Side-chain changes in a minibinder against an HNH endonuclease

The target, an HNH endonuclease or possibly one domain of it: MAQRKGGFDWIRSNYGVPAKRGMRVIFDGRPGRIVSVDGQYLMLHLDGDPWDWRTRVHPTWRMEYLP

The starting binder, a minibinder of 94 residues: MSLKERLVKKAEEIDELVEKGASFEEIKKAKEEFLEVARQVDGEDPIFAAVEYEFVMKNIMKRMIILSGISPKRLKIAERRIERRRELIKELLQ

Backbone model:
């Protein structure tokens, strides 16, 4: 399959998840926000982490996407 | 040794360097070696690669926090994230 990675459209279509910039999520029991995409991964800011930290996660693993 | 086992080994080498206070240059070289293996794991088991990637990055952040002397709070957070990643890796290797 030819892959066009690096965007939220690709993440949503390829993994079937409702990921978008700024969305509230829970990762491994920790609340946070989606900041950006990194290839096949999402970059999060988890609540309580320093403002300049990011956490790289796979969109389908231990992720809860909040309305 | 499997690709995932090699990745774990490279990640643990960085943890050891951080614990013994290795130079930034030594840690940078080890990070490059880790990433070379991680790129291969990205295609095979990206969940595993993401968890090991975070273990490594939080370890490097821990070393930078110690060098700067800025924040005991940041250090505690980094240590908790490192320990959680160790737990997750054990689960993923089962």
């Amino acid at each position: 399959m030819a892959q066009r990675k690096g965007g939220f459209d690709w993440i949503r279509s390829n993994y079937g998840v409702p990921a978008k910039r700024g969305m509230r999520v829970i990762f491994d029991g920790r609340p946070g926000r989606i900041v950006s995409v990194d290839g096949q991964y999402l970059m999060l800011h988890l609540d309580g982490d320093p403002w300049d930290w990011r956490t790289r996660v796979h969109p389908t693993w231990r992720m809860e996407y909040l309305p | 040794m499997s690709l995932k086992e090699r990745l774990v080994k490279k990640a643990e080498e960085i943890d050891e360097l951080v614990e013994k206070g290795a130079s930034f240059e030594e840690i940078k070289k080890a990070k490059e070696e880790f990433l070379e293996v991680a790129r291969q794991v990205d295609g095979e088991d990206p969940i595993f690669a993401a968890v090991e990637y975070e273990f490594v990055m939080k370890n490097i952040m821990k070393r930078m926090i110690i060098l700067s002397g800025i924040s005991p709070k940041r250090l505690k957070i980094a240590e908790r994230r490192i320990e959680r990643r160790r737990e997750l890796i054990k689960e993923l290797l089962q």

The site spreads across strands and loops of the target. Its Q40, Y41, H58 and W61 meet the end of binder helix 2 and the start of helix 3, which then runs past the target's R56, T55 and W53. Binder helix 4 faces a more charged stretch that includes the target's D28, R30, D49 and R62.

All structures and binding effects here come from evaluating computer-generated models, and none is measured. Each round makes one or more changes to the binder and compares the result with the template, the best design up to that point.

Round 1. I47->H + Y53->Q is predicted to be very unfavorable for binding. In the template, binder I47 rests against the target's H58 and W61, and binder Y53 lies along the target's R56. The variant has no reliable bound model. Trading these packing surfaces for more polar side chains may be the cause, though the two changes cannot be separated. The template stays.

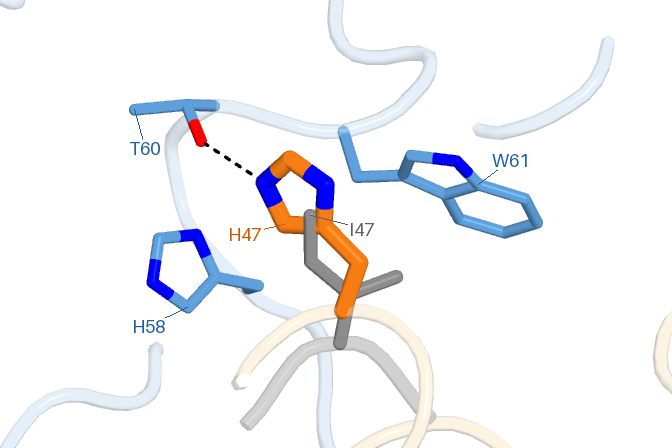
I47->H beside the target's H58, T60 and W61, with the old side chain gray, the new one orange and target residues blue. Dashes in these pictures mark polar contacts in a single prediction; only those that persist from model to model count as bonds in the text.

Round 2. The R81->S form of the binder is predicted to grip the target much more tightly. On helix 4, R81 forms a salt bridge with the target's D49 but also presses against the target's R30, another positive charge. Serine makes no lasting contact, while binder I77 and A78 now reach the target's P50 and W53. Relief from repulsion and crowding probably outweighs the lost salt bridge. This becomes the template.

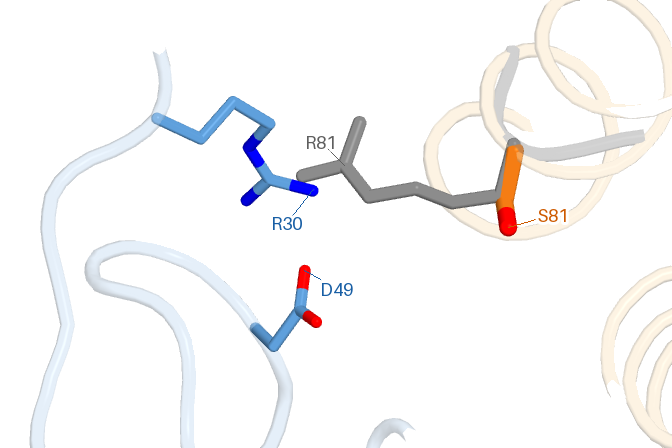
R81->S with the target's R30 and D49.

Round 3. With P46->A, the binder appears in the model to bind the target less tightly. Proline's ring fits against the target's Q40, Y41 and H58. Alanine keeps the packing and backbone hydrogen bond with Y41 but lets go of the other two. Binder D42 also loses its hold on Q40 and Y41, and new contacts from binder L35 and A38 apparently do not compensate. The proline is kept.

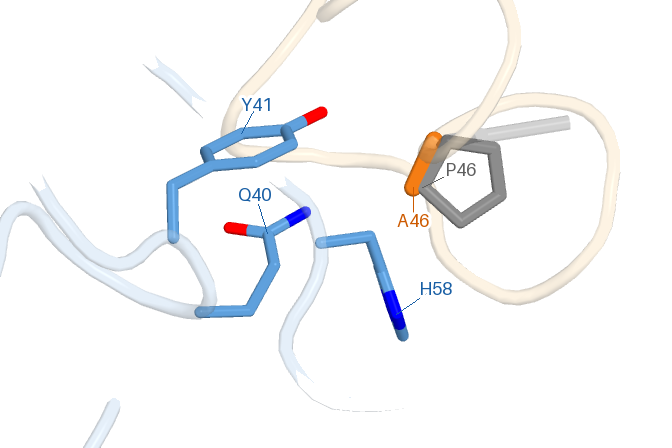
P46->A with the target's Q40, Y41 and H58.

Round 4. R74->N + S81->R is computed to be strongly unfavorable for binding. Asparagine at 74 still touches the target's P50 but gives up the salt bridge to its D52. Arginine at 81 regains the target's D49, sits beside its R30 again, and the contacts gained in round 2 disappear. That reversal could explain the drop by itself, so we learn little about N74. Neither change is adopted.

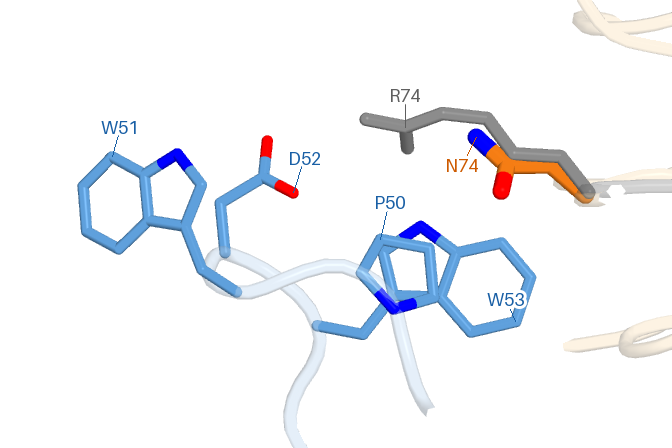
R74->N with the target's P50, W51, D52 and W53.

Round 5. The E54->W + M61->E form is expected to grip the target far less tightly. Binder E54 lies against the target's T55 and R56 and hydrogen-bonds to the R56 backbone, while binder M61 covers part of the target's W53. No dependable complex emerges. Tryptophan may be too bulky, or glutamate may be a poor neighbor for an aromatic face, or both. The template is unchanged.

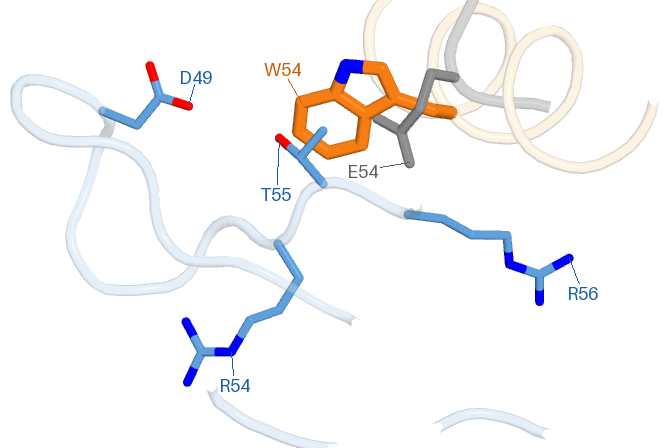
E54->W, laid onto the earlier design's pose, with the target's D49, R54, T55 and R56.

Round 6. With I65->V, the modelled binder appears to bind about as tightly. Isoleucine leans on the target's W53, and valine, one carbon shorter, only grazes it. That contact therefore seems to contribute little. The template keeps I65.

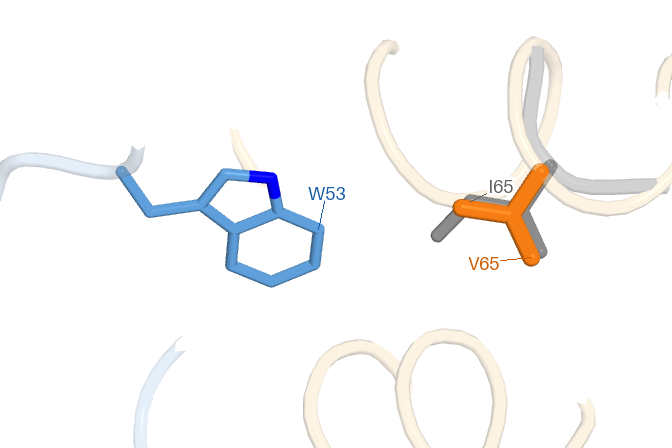
I65->V beside the target's W53.

Round 7. K58->Y + R85->F is predicted to be favorable for binding. Binder K58 touches the target's W53 and hydrogen-bonds to its R54 backbone. Tyrosine instead packs against the target's W53 and D49 and hydrogen-bonds to D49 and T55, a fitting use of a ring tipped with a hydroxyl. At 85, arginine hardly reaches the target's F27 and T55, whereas phenylalanine settles against F27. Binder S81 gains a hydrogen bond to the target's R30, and binder M57 and M61 add packing, although I65 and R74 lose their contacts. Either change could supply the gain, and both enter the template.

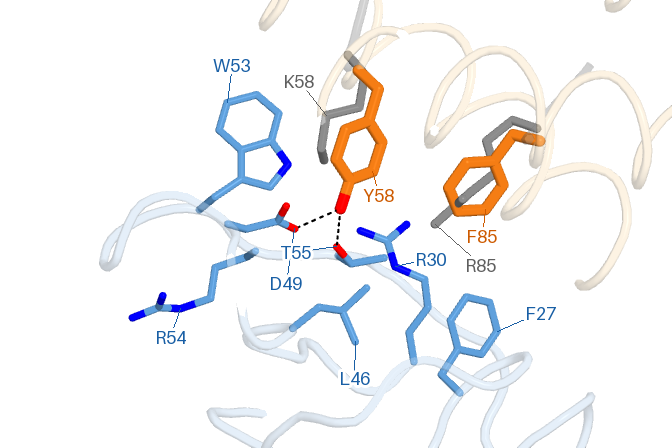
K58->Y + R85->F among the target's F27, R30, L46, D49, W53, R54 and T55.

Round 8. The E54->Y form is predicted to grip the target much less tightly. No trustworthy bound arrangement is found, and here a single change is responsible. Glutamate reaches the backbone of the target's R56, in a strand, and a rigid aromatic ring probably cannot occupy that space while preserving the hydrogen bond. The template stands.

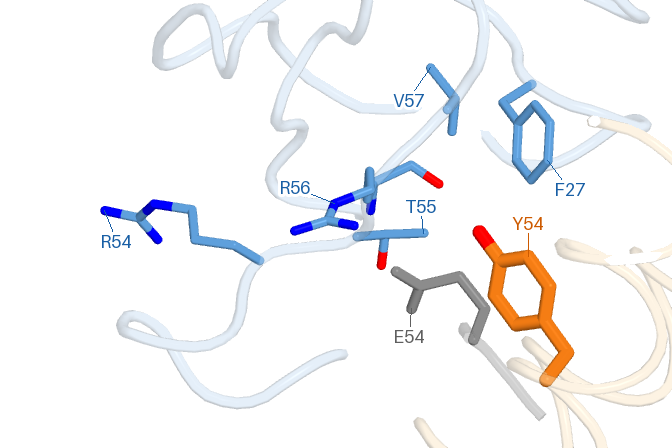
E54->Y, laid onto the earlier design's pose, with the target's F27, R54, T55, R56 and V57.

Round 9. With A50->L + E54->Y, the binder appears by computation to bind far less tightly. Binder A50 sits against the target's Y41, where leucine would need more room. The bound model is again unreliable, but Y54 does that alone, so we can say only that L50 fails to rescue it. Both changes are dropped.

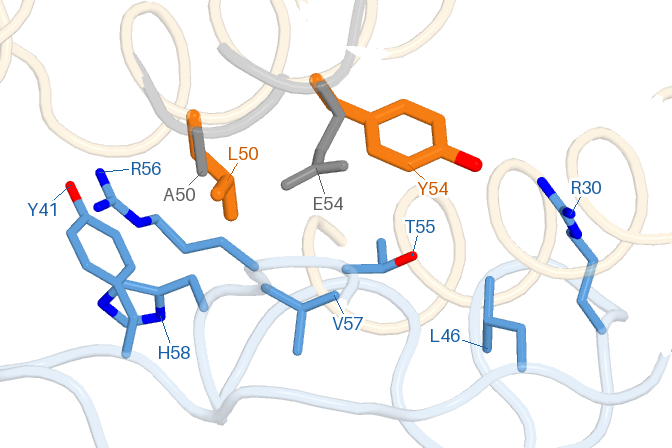
A50->L + E54->Y, laid onto the earlier design's pose, with the target's R30, Y41, L46, T55, R56, V57 and H58.

Round 10. E54->L + Y58->H is expected to be very unfavorable for binding. A leucine side chain cannot hydrogen-bond to the target's R56 backbone, and histidine is shorter than the tyrosine that reaches the target's D49 and T55. Either could matter, and there is no credible complex to inspect. The template carries on.

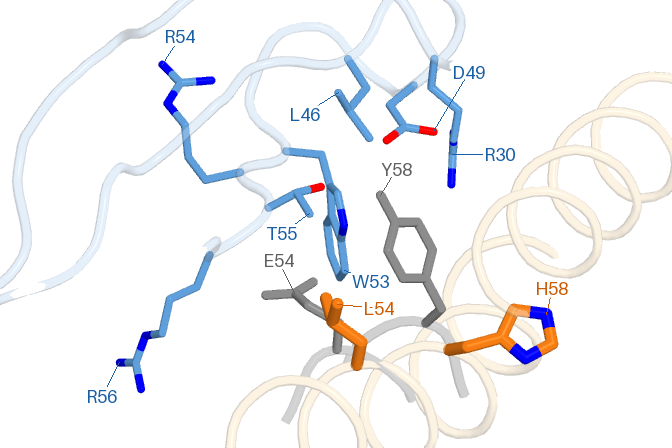
E54->L + Y58->H, laid onto the earlier design's pose, with the target's R30, L46, D49, W53, R54, T55 and R56.

Round 11. The L92->Y form is computed to grip the target less tightly. Near the end of helix 4, both leucine and tyrosine pack against the target's W61, so the contacts do not explain the decline. Putting one aromatic ring beside another is no guarantee of improvement. L92 stays.

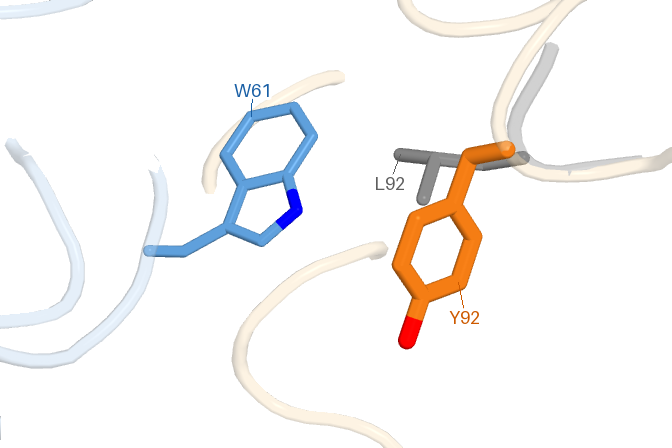
L92->Y beside the target's W61.

Round 12. With P46->L, the binder appears in the prediction to bind much less tightly. The fit against the target's Q40, Y41 and H58 gives way to no convincing bound model. Since the smaller alanine also falls short, the likely need is for proline's particular shape, or for the way it constrains the backbone at the start of helix 3. The template retains it.

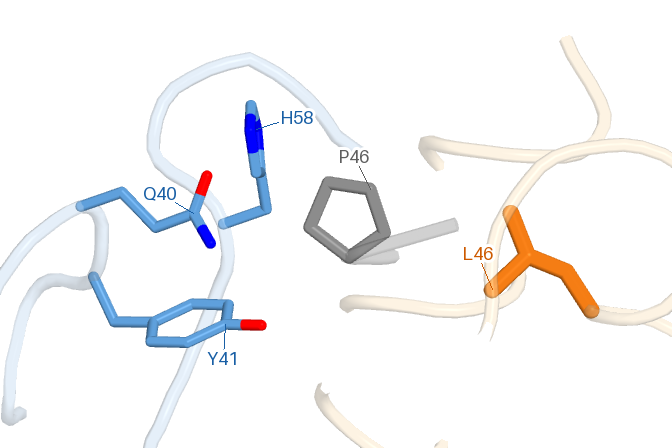
P46->L, laid onto the earlier design's pose, with the target's Q40, Y41 and H58.

Round 13. A49->W is predicted to be strongly unfavorable for binding. Binder A49 only brushes the target's Y41, which might suggest a gap to fill, yet tryptophan leaves the complex without a reliable arrangement. It may crowd the target or disturb the binder's own packing. The alanine remains.

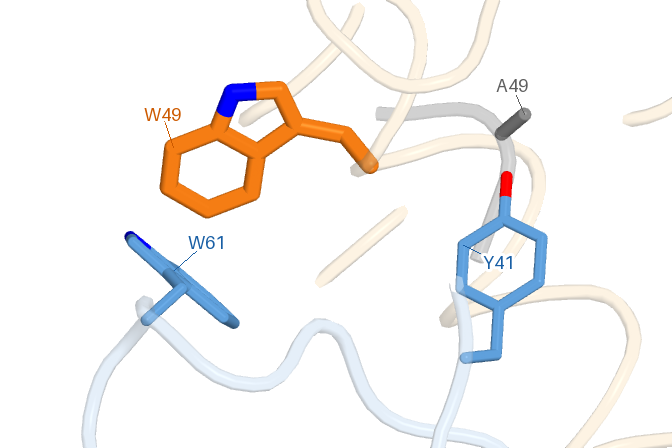
A49->W, laid onto the earlier design's pose, with the target's Y41 and W61.

Round 14. The E54->N + R74->H form is expected to grip the target more tightly. Asparagine loses glutamate's packing on the target's T55 but keeps both the contact with R56 and the hydrogen bond to its backbone. This suggests that position 54 needs a suitably sized polar group and can do without a charge. Binder R74 has had no stable partner since round 7, and histidine now rests on the target's P50. Binder A50, M61 and M64 gain packing on the target's R56, D49 and W51, respectively. The credit cannot be divided, and the pair joins the template.

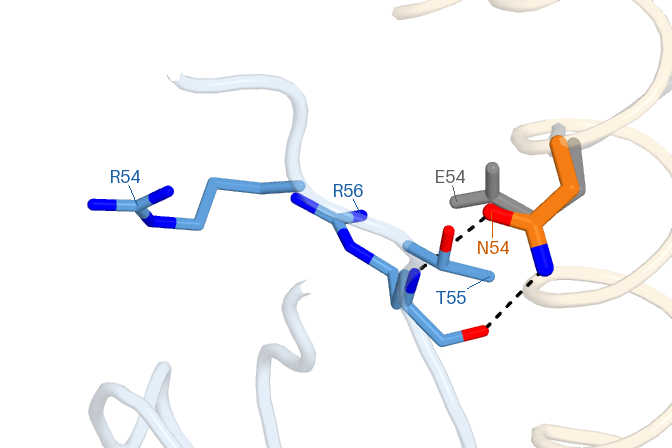
E54->N with the target's R54, T55 and R56.

Round 15. With Y53->H + H74->F, the modelled binder appears to bind about as tightly. The ring at binder position 53 still lies on the target's R56, and the one at 74 still lies on its P50. Both places seem to accept more than one flat ring, unless opposing effects cancel. The template keeps Y53 and H74.

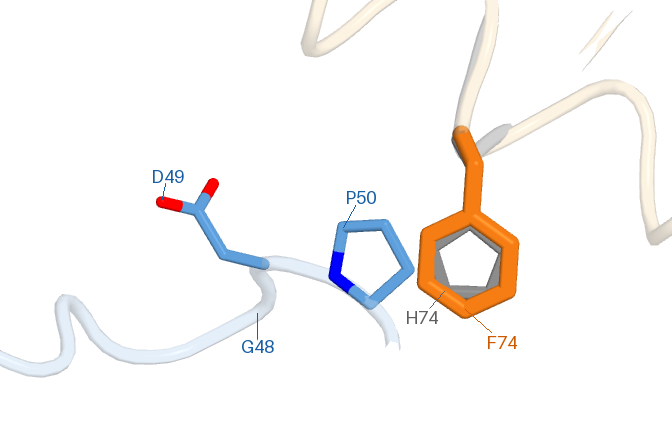
H74->F with the target's G48, D49 and P50.

Round 16. M61->Y is computed to be roughly neutral for binding. Methionine spans the target's D49, P50 and W53, while tyrosine keeps only W53 and adds a hydrogen bond to the target's R54 backbone. Nearby, binder N54, I65 and A78 gain contacts as M57, Y58 and M64 lose some. The exchange seems to balance, and M61 stays.

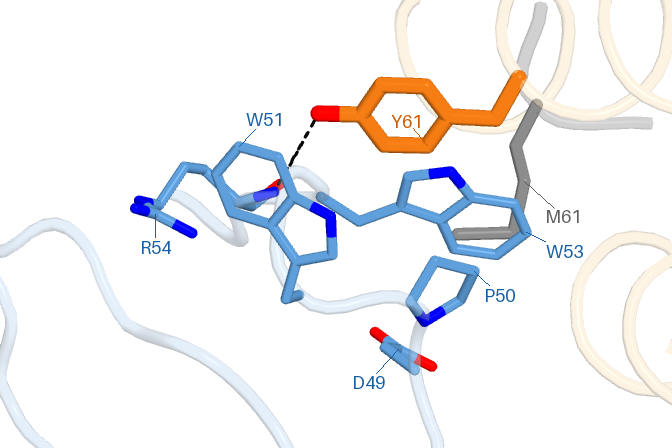
M61->Y with the target's D49, P50, W51, W53 and R54.

Round 17. The R84->A + L92->M form is predicted to grip the target far less tightly. Binder R84 lies near the target's like-charged R62 but forms a salt bridge with its D28, and binder L92 packs on its W61. Neither replacement holds a lasting contact. The binder shifts, and its I70 and L88 part from the target's W51 and R62. Either lost anchor could be responsible, but unlike round 2, this arginine removal comes with no benefit overall. Neither change is kept.

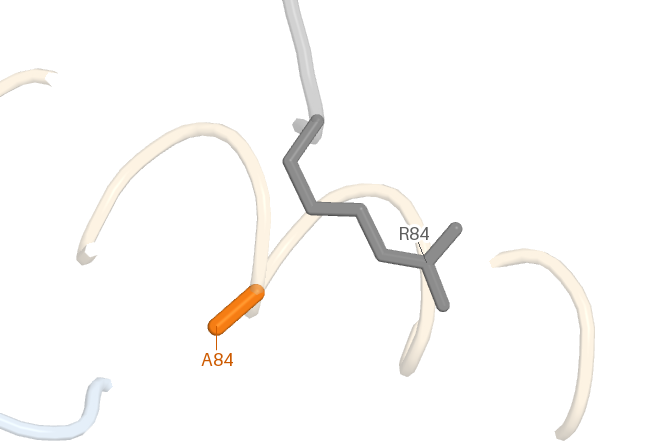
R84->A, with the old binder laid onto the new pose and no target residue close enough to draw.

The best design is the template from round 14, carrying E54->N + K58->Y + R74->H + R81->S + R85->F. It has a confidently modelled interface and is predicted to bind far better than the starting binder.

Its sequence: MSLKERLVKKAEEIDELVEKGASFEEIKKAKEEFLEVARQVDGEDPIFAAVEYNFVMYNIMKRMIILSGISPKHLKIAERSIERFRELIKELLQ

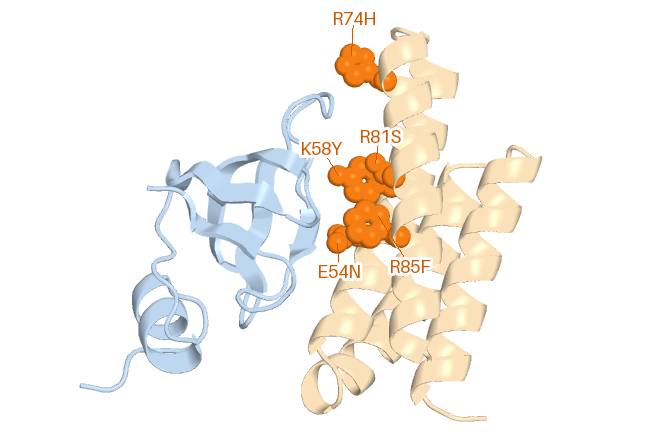
The final complex, with the target pale blue, the binder pale orange and side chains that differ from the start as orange spheres.

Along binder helix 3, the predictions favor proline at 46 against the target's Q40, Y41 and H58, and a modest polar side chain at 54 that hydrogen-bonds to the target's R56 backbone. Tyrosine at 58, joining the target's D49, W53 and T55, is favored together with phenylalanine at 85 against its F27. The target's W61 is met by aliphatic side chains at binder positions 47, 51, 88 and 92. Rings suit binder positions 53 and 74, and there is some latitude at 61 and 65.

On helix 4, the predictions favor a small, uncharged serine at 81 beside the target's R30, and probably the arginine at 84 that pairs with its D28. They argue against arginine at 81, replacing P46 with alanine or leucine, tryptophan at 49, and tyrosine at 54 or 92. Tryptophan and leucine at 54 are also suspect, though each is tried only alongside another change.